Interviewer: The target is a DUF4160 domain-containing protein from Rhodobacterales.

Its sequence: MPVLVRLQYCVIAMYSNDHNPPHFHILGFDGREAEMRLANLEVAKGNVDRRAIKEAVAWAEPRLDKLKETWNDLQS

The starting antibody Fv, numbered sequentially along each chain (H: heavy, L: light, target unprefixed): VH: QVQLVQSGAEVKKPGSSVKVSCKASGDSFSKYLYSWVRQAPGQGLEWMGGIILKRGEINYAPKFQDTVTITADKSTNTVYMEMRSLRSEDTAVYYCASNGQDEGSRSALGPWGQGTLVTVSS VL: QSALTQPASVSGSPGQSITISCTGTSSNIGDSDSVSWYQQHPGKAPKLMIFDVSDRPSGVSNRFSGSKSGNTASLTISGLQVEDEADYYCSSLSIDVQGFVFGGGTKLTVL

A model of the two together, with the target as the first chain:
């Protein structure tokens, strides 16, 4: 199960054997998706509602070290 | 680039069920959200629920959660809406809509199917 | 009972501009970039006219424009034509249903 958390505007997911650079996926409830880079918390690919982006950044920012560990574990 | 064609009109008795189909043509059936929206005679649009196949995700508006089931058949590119325990106030036109009209418009509903009239009367 | 409030009707003359309002809350309009507008002629399916507050799909006339201020989104139709006579609905992505909500609709009459 690749889901890390269910938020109000999106679901955050991270996958094994995914492409670099390190990122997580923002899954919007309208079916749109975006990839957000761990290095700078910016969208690298796709788009979702800006409320989902804002929520994802707020959730991820205090957890960045843990997220980088999770990425490394999933790609090993 | 997606076209949606719905099944024909139905007349049902109270207490029965109806299953409306929505066949998608064009590319990337599994990519899009497929929503069901109803419109009672003389009334506005009401979102019922939607399905995203590639995630296996289905969301229902609370009003419909107990009586509506949304399913899909990937082999036929068809989405279904089944409504159970029909009442006369469920008489409406039922539309399917995707979010695949334009690449940039995935935040919205379009294209729409032609609509399916379901009449519930005794 | 609609989550988004629209006037029941508006009217205008050919060639004029009219605006249809759609008022919600900060959570469904004010902070949203996913507001859309639909045109529906009698007996027809809705047609997407505006998405993402102000963007037009391919094939929609630039006489249709969208905007938002505070908790109110607006659809403006310039150079009004008889063919614009229809019902218009606003919509937003809503966390309350994890899906879409619609306004109650506005009947546009072209006099």
């Amino acid at each position: 199960m690749p889901v890390l958390v269910r938020l109000q505007y999106c679901v955050i997911a991270m996958y094994s054997n995914d492409h670099n650079p390190p990122h997580f996926h923002i899954l919007g409830f309208d079916g749109r998706e975006a990839e957000m880079r761990l290095a700078n918390l910016e969208v690298a690919k796709g788009n979702v509602d800006r409320r989902a982006i804002k929520e994802a950044v707020a959730w991820a920012e205090p957890r960045l070290d843990k997220l980088k560990e999770t990425w490394n574990d999933l790609q090993s | 680039q997606v076209q949606l064609v719905q099944s024909g009109a139905e007349v049902k008795k109270p207490g029965s069920s109806v299953k409306v189909s929505c066949k998608a043509s064009g590319d990337s059936f599994s990519k899009y959200l497929y929503s069901w929206v109803r419109q009672a005679p003389g009334q506005g649009l009401e979102w019922m629920g939607g399905i995203i196949l590639k995630r296996g995700e289905i969301n229902y508006a609370p009003k419909f959660q107990d009586t509506v089931t949304i399913t899909a058949d990937k082999s036929t590119n068809t989405v279904y809406m089944e409504m159970r325990s029909l009442r006369s106030e469920d008489t409406a036109v039922y539309y399917c809509a995707s979010n695949g009209q334009d690449e940039g418009s995935r935040s919205a509903l379009g294209p729409w199917g032609q609509g399916t009239l379901v009449t519930v009367s005794s | 009972q609609s989550a988004l409030t629209q006037p029941a009707s508006v009217s205008g003359s050919p060639g004029q501009s009219i605006t249809i309002s759609c008022t919600g809350t900060s959570s469904n309009i004010g902070d949203s970039d996913s507001v859309s507008w639909y045109q529906q002629h009698p007996g027809k399916a809705p047609k997407l006219m505006i998405f993402d507050v102000s963007d037009r799909p391919s094939g929609v006339s630039n006489r249709f424009s969208g905007s938002k201020s505070g908790n109110t989104a607006s659809l403006t139709i310039s150079g009004l034509q008889v063919e614009d006579e229809a019902d218009y609905y606003c919509s937003s992505l809503s966390i309350d249903v994890q899906g879409f909500v619609f306004g109650g609709g506005t009947k546009l009459t072209v006099l």

Designer: Every structure and outcome here comes from a computed prediction, with nothing measured in a lab.

Interviewer: The first change is H:R55Y. In CDR-H2, H:Arg55 lies against Leu27, Gly31 and Glu33, forms a salt bridge with Glu33, and hydrogen-bonds to the backbone of Gly28, Gly31 and Arg32. Do you estimate that tyrosine strengthens, weakens or preserves binding?

Designer: Strengthens, by this estimate, so it becomes the running best. H:Tyr55 gives up the salt bridge but rests on Met1 and Leu27, keeping the bonds to Gly28 and Arg32. An aromatic ring probably suits these hydrophobic side chains better.

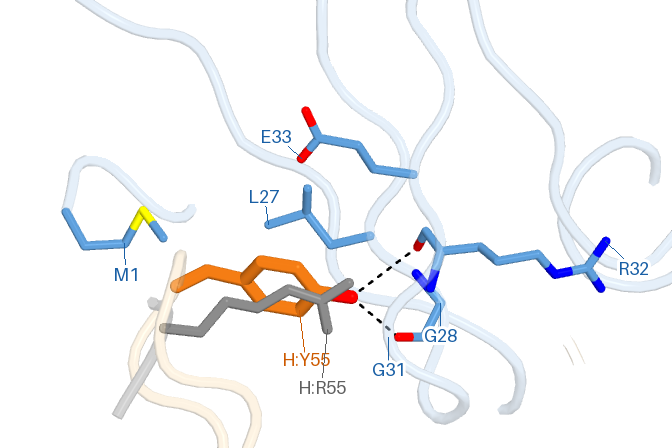
H:R55Y, with the old side chain gray, the new one orange, and target residues including Met1, Leu27 and Glu33 blue. Throughout, dashed lines are the polar contacts of just the one model drawn; the text goes by what most predictions agree on, which may be fewer bonds.

Interviewer: Next is H:K31S/H:S105N/L:I95P. H:Lys31 grazes Gly31, H:Ser105 has no stable contact, and L:Ile95 sits against Tyr9. Is this design predicted to outperform the running best?

Designer: It is, and all three changes carry forward. L:Pro95 meets both Gln8 and Tyr9, H:Asn105 reaches Arg32, and H:Ser31 has no lasting contact. H:Ser107 also gains a hydrogen bond to Asp30. The loops may fit more closely, but no single change can take the credit.

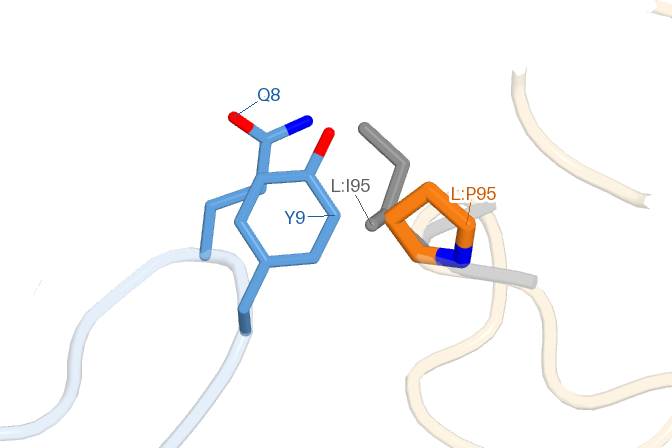
L:I95P beside target Gln8 and Tyr9.

Interviewer: In H:L33H/H:R106Y, the original leucine rests on Asp30, while the arginine brushes Asp30 and Arg32. Which binds more strongly, this design or the running best?

Designer: The running best, in the prediction. H:His33 touches Gly31 as well as Asp30, and H:Tyr106 stays as peripheral as the arginine. These contacts don't explain the drop.

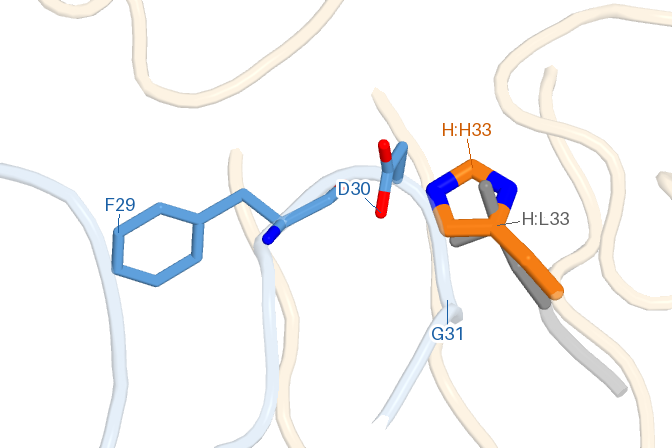
H:L33H with target Phe29, Asp30 and Gly31.

Interviewer: H:A108G alters a CDR-H3 alanine with no consistent target contact. Is that a stronger binder or a weaker one?

Designer: Neither; predicted binding is about equal, and alanine stays. Glycine makes no contact either. H:Asn105 gains bonds to the backbone of Glu33 and Asn47, while H:Asn99 and H:Ser107 lose theirs to Asp30, so the shifts may offset each other.

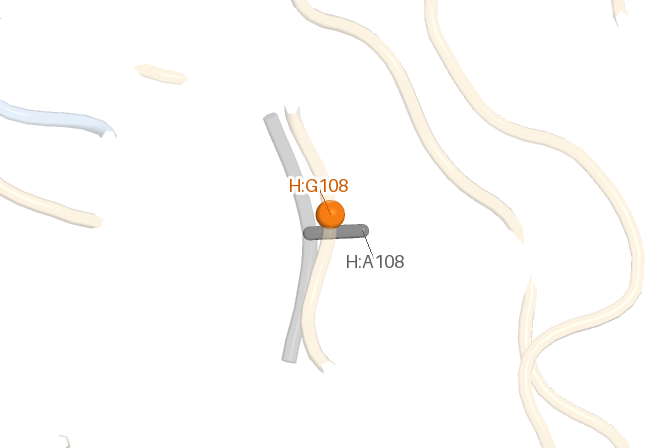
H:A108G, with no target residue near enough to draw.

Interviewer: Consider H:K54V/H:Y55N. H:Lys54 forms a salt bridge with Glu33, and H:Tyr55 here contacts Tyr15 and Leu27 and hydrogen-bonds to Glu33. Is the pair likely to harm binding?

Designer: Yes, the predicted harm is large. H:Val54 touches Glu33 without pairing with its charge, and H:Asn55 offers Met1 and Leu27 only a small polar group. Losing the charge, the ring or both could be responsible.

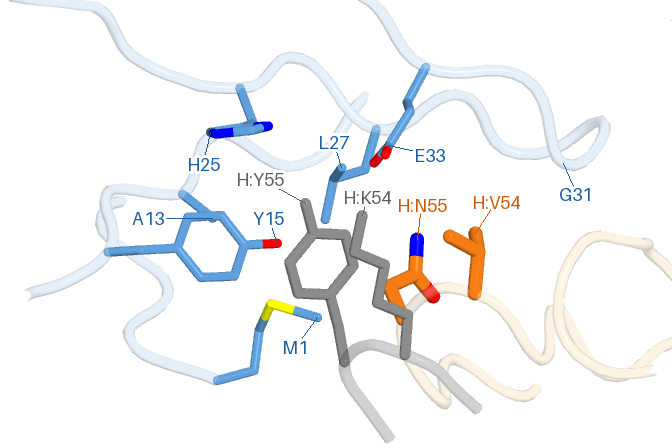
H:K54V/H:Y55N among target residues including Met1, Tyr15, Leu27 and Glu33.

Interviewer: Now H:S107Y/L:S27Q/L:D31G. H:Ser107 hydrogen-bonds to Asp30 and nestles against it and Arg32. L:Ser27 bonds to Arg51 through its own backbone, and L:Asp31 skims Arg50 and Arg51. What is your estimate for binding?

Designer: Much weaker, by this estimate. H:Tyr107 keeps Arg32 but loses Asp30, while L:Gln27 and L:Gly31 both use their backbones to bond to Arg51. Tyrosine may be too bulky for the serine's place, and removing an acid near two arginines may add to the cost.

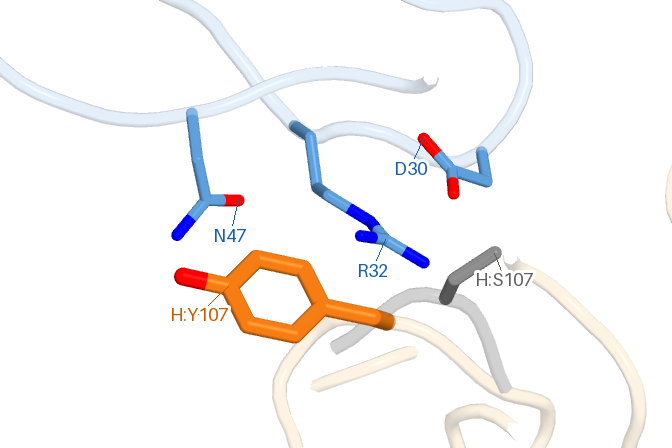
H:S107Y with target Asp30, Arg32 and Asn47.

Interviewer: H:N99W replaces a CDR-H3 asparagine that hydrogen-bonds to the backbone of Asp30. Does it outperform the running best?

Designer: No, it is predicted to underperform by a wide margin. Tryptophan finds no stable contact, and H:Ile52 loses touch with Gly31. The large ring probably cannot fit where the short amide reaches the target loop.

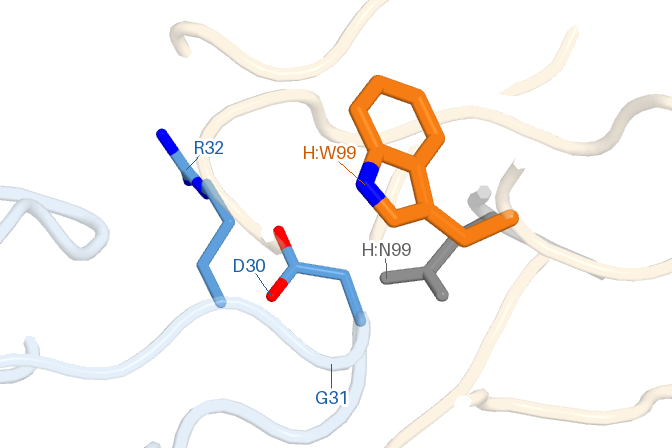
H:N99W with target Asp30, Gly31 and Arg32.

Interviewer: Take H:E57I/L:D31R/L:P95I. H:Glu57 pairs with Arg6 and touches Val11, L:Asp31 lies at the fringe of Arg50 and Arg51, and L:Pro95 rests on Gln8 and Tyr9. How does it rank against the running best?

Designer: The running best is predicted to bind more strongly. H:Ile57 keeps Val11 but loses the salt bridge, L:Arg31 lies against Arg51, and L:Ile95 retains the proline's partners. Losing two acids near target arginines is a plausible cause, though their effects aren't separated here.

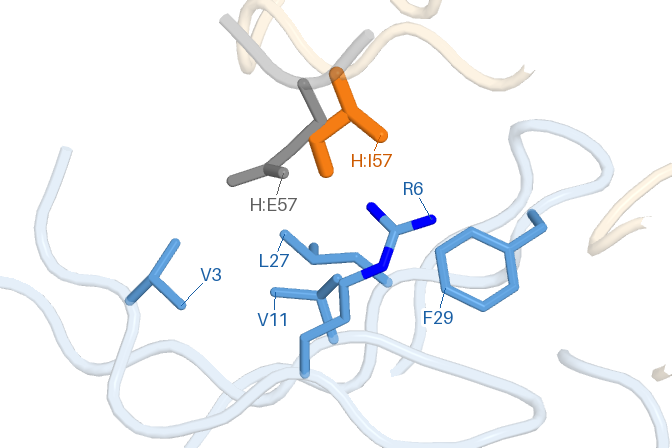
H:E57I with target residues including Arg6, Val11 and Phe29.

Interviewer: For L:S27Q/L:F100R, the serine's backbone bonds to Arg51, and the CDR-L3 phenylalanine lies against Asp30. Stronger or weaker?

Designer: Weaker, as modelled. L:Gln27 preserves the backbone bond, but L:Arg100 hardly reaches Asp30, and H:Ser107 loses its hold there too. An opposite charge seems a poor substitute for the ring's packing, although the glutamine may share the blame.

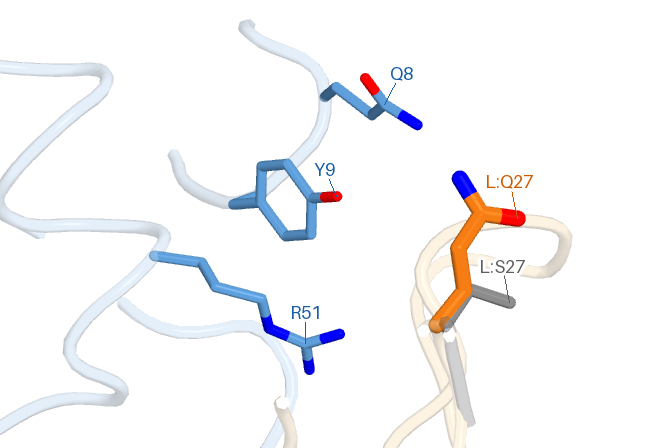
L:S27Q with target Gln8, Tyr9 and Arg51.

Interviewer: What about L:D31R alone? That CDR-L1 aspartate makes only glancing contact with Arg50 and Arg51. Is harm likely?

Designer: Yes, a large loss is predicted. L:Arg31 presses against Arg51, bringing positive charges together, and the bond from L:Ser27 to Arg51 disappears. Repulsion is the likely reason: charge can matter even where direct contact is light.

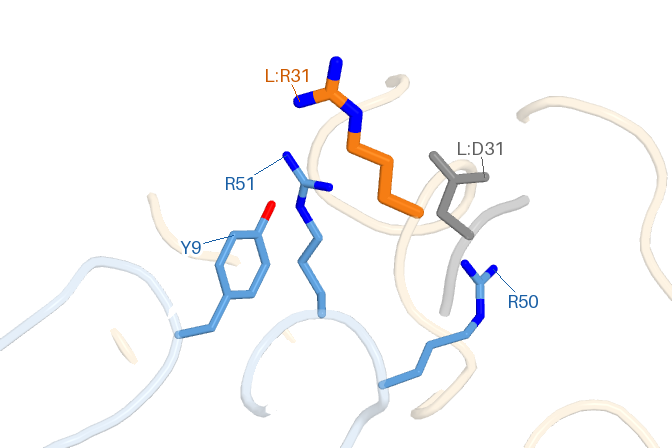
L:D31R with target Tyr9, Arg50 and Arg51.

Interviewer: Next is H:L33F/L:S32T/L:S34P. H:Leu33 sits on Asp30, L:Ser32 brushes Asp49 and Arg51, and L:Ser34 hydrogen-bonds to Arg32. Does this strengthen, weaken or preserve binding?

Designer: Weakens it greatly, by this estimate. H:Phe33 covers Asp30 and Gly31, L:Thr32 grazes Arg50, and L:Pro34 loses the bond to Arg32. H:Asn99 also lets go of Asp30. Proline may distort CDR-L1, or phenylalanine may crowd the target loop.

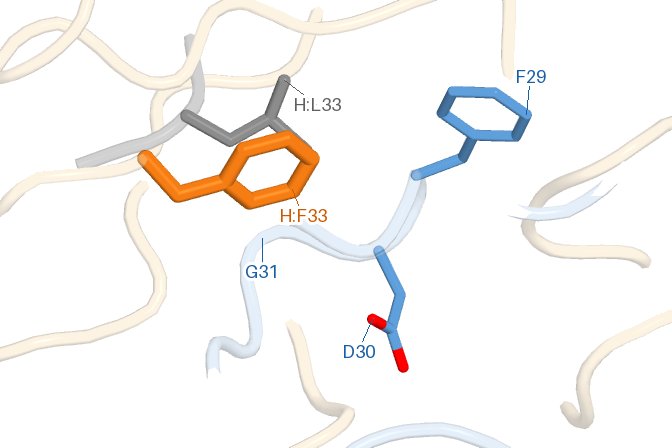
H:L33F with target Phe29, Asp30 and Gly31.

Interviewer: H:G104V/L:N28D changes two residues that have no lasting contact with the target. Is it expected to outperform the running best?

Designer: Yes, and both changes carry forward. Neither new side chain settles on the target, though H:Tyr55 regains Met1. The contacts explain little here. Valine might stiffen CDR-H3, and aspartate might complement Arg50 and Arg51 from a distance, but both ideas are conjecture.

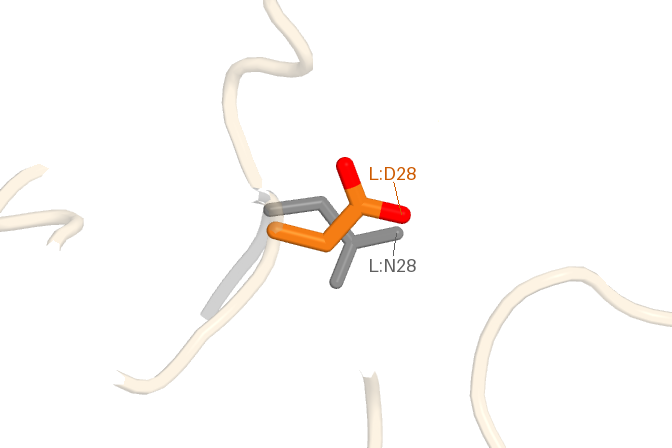
L:N28D, with no target residue within drawing range.

Interviewer: L:L93G removes a CDR-L3 side chain that leans on Asp30. Which binds more strongly, this design or the running best?

Designer: The running best, as computed. Glycine loses that contact, H:Ile52 shifts from Phe29 and Gly31 to Leu27, and H:Asn99 loses its bond to Asp30. H:Tyr55 gains contacts, apparently without compensating. The leucine probably helps seat the target loop between the chains.

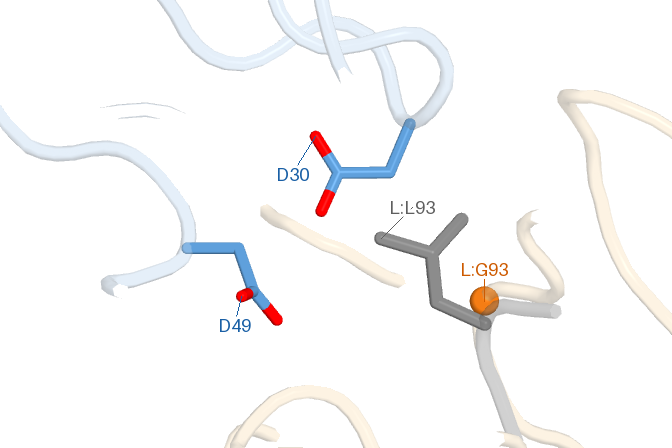
L:L93G with target Asp30 and Asp49.

Interviewer: In H:R106K/L:S26P/L:S32L, all the original contacts are faint: the arginine with Asp30 and Arg32, and both serines with Arg51. A stronger binder or a weaker one?

Designer: A weaker one, in the prediction. H:Lys106 and L:Leu32 remain marginal, L:Pro26 has no stable contact, and L:Pro95 loses Gln8. CDR-L1 may change shape, but the contacts identify no clear cause.

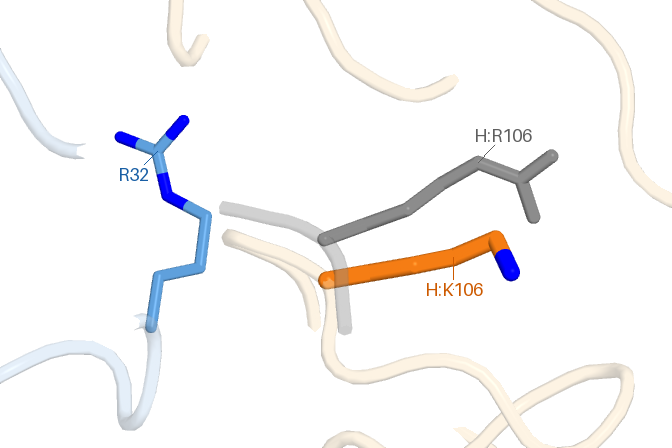
H:R106K beside target Arg32.

Interviewer: Now H:Y55R/H:N105E/L:P95I. The tyrosine rests on Met1 and Leu27 and bonds to the Gly28 backbone, the asparagine skims Gly31 and Arg32, and the proline meets Gln8 and Tyr9. Is this likely to be harmful?

Designer: Yes, harm is predicted. H:Arg55 recovers its Glu33 salt bridge but leaves Met1, while the other two positions keep their contacts. Elsewhere, the salt bridges from H:Glu57 to Arg6 and from L:Asp33 to Arg50 disappear. This fits the earlier preference for tyrosine, though the other changes may contribute.

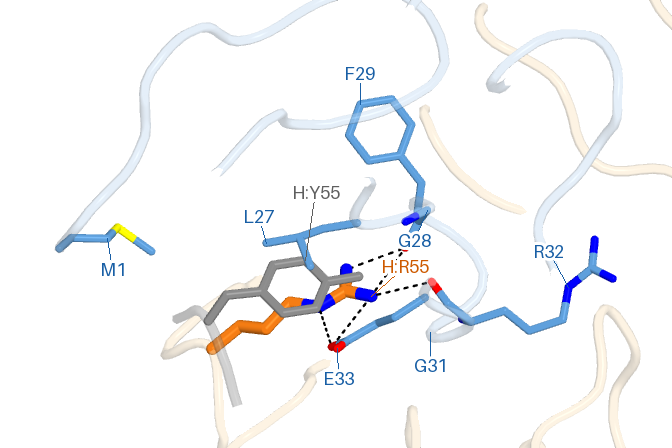
H:Y55R with target residues including Met1, Leu27, Gly28 and Glu33.

Interviewer: L:S32W replaces a serine that only just reaches Arg51. What is your best estimate of its effect on binding?

Designer: It weakens sharply, by this estimate. The antibody can no longer be placed reliably on the target, so no new contacts can be described. Tryptophan may be too large for this part of CDR-L1.

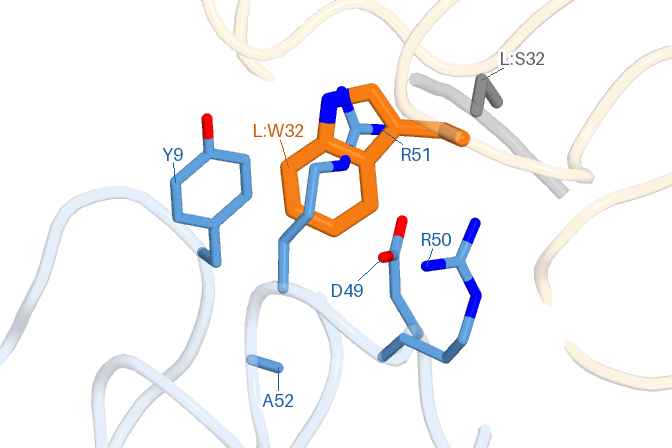
L:S32W overlaid on the earlier design's pose, with target residues including Asp49, Arg50 and Arg51.

Interviewer: Consider H:L33R/H:S107R/L:D31Q. H:Leu33 contacts Asp30, H:Ser107 bonds to Asp30 and touches Arg32, and L:Asp31 grazes Arg51. Does this outperform the running best?

Designer: No, it is predicted to fall far short, with a binding arrangement too uncertain to read. Two arginines may overfill the space around Asp30 or repel Arg32, and the lost light-chain acid could also matter.

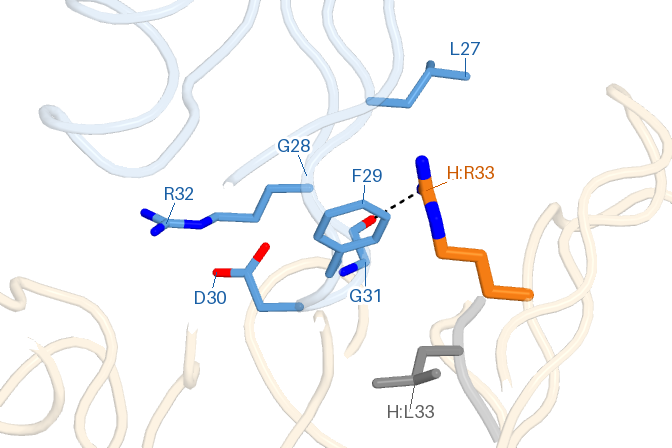
H:L33R with the target stretch from Leu27 to Arg32.

Interviewer: H:N105L replaces an asparagine in light contact with Gly31 and Arg32. Which is stronger, this design or the running best?

Designer: Neither; they look equivalent in the prediction, so asparagine stays. Leucine brushes the same residues, which suggests that the amide is dispensable here.

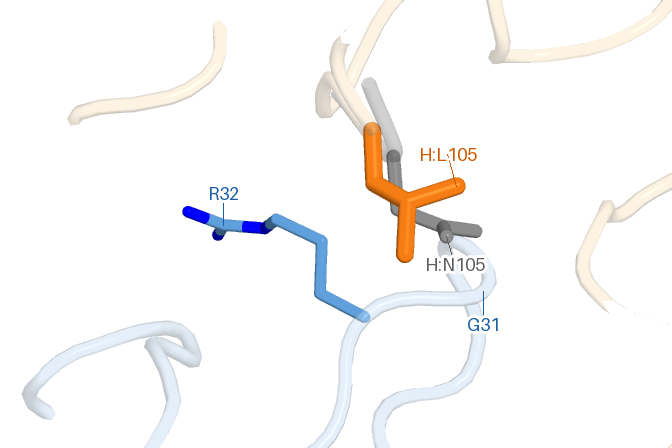
H:N105L beside target Gly31 and Arg32.

Interviewer: Which design is best overall?

Designer: The one carrying H:K31S/H:R55Y/H:G104V/H:S105N/L:N28D/L:I95P. Its predicted binding is far better than that of the starting design, and its interface is modelled with confidence.

Its sequence: VH: QVQLVQSGAEVKKPGSSVKVSCKASGDSFSSYLYSWVRQAPGQGLEWMGGIILKYGEINYAPKFQDTVTITADKSTNTVYMEMRSLRSEDTAVYYCASNGQDEVNRSALGPWGQGTLVTVSS VL: QSALTQPASVSGSPGQSITISCTGTSSDIGDSDSVSWYQQHPGKAPKLMIFDVSDRPSGVSNRFSGSKSGNTASLTISGLQVEDEADYYCSSLSPDVQGFVFGGGTKLTVL

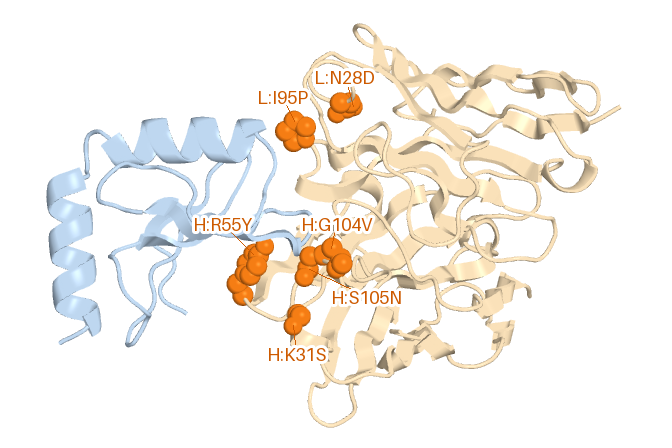
The final complex, with the target pale blue, the binder pale orange, and side chains that differ from the start as orange spheres.

Interviewer: So what does this target want from a binder?

Designer: The predictions favor a close fit around its Phe29 to Arg32 stretch. H:Leu33, L:Leu93 and L:Phe100 surround Asp30, H:Ile52 covers Phe29 and Gly31, and the small polar H:Asn99 and H:Ser107 supply hydrogen bonds. Beside them, the predictions favor an aromatic H:Tyr55 over Met1 and Leu27, the only gain traced to a single change.

Around that core they favor complementary charges: H:Lys54 with Glu33, H:Glu57 with Arg6, and an acidic CDR-L1 facing Arg50 and Arg51, with L:Asp33 pairing with Arg50. L:Pro95 and L:Gln98 hold the Arg6 to Tyr9 stretch through packing and hydrogen bonds.

They disfavor arginine at L:31, tryptophan at H:99 or L:32, and stripping the side chain from L:93. Designs that put arginine in the positions around Asp30 also fare worse, though always alongside other changes, so fit seems to count for more than opposite charge there.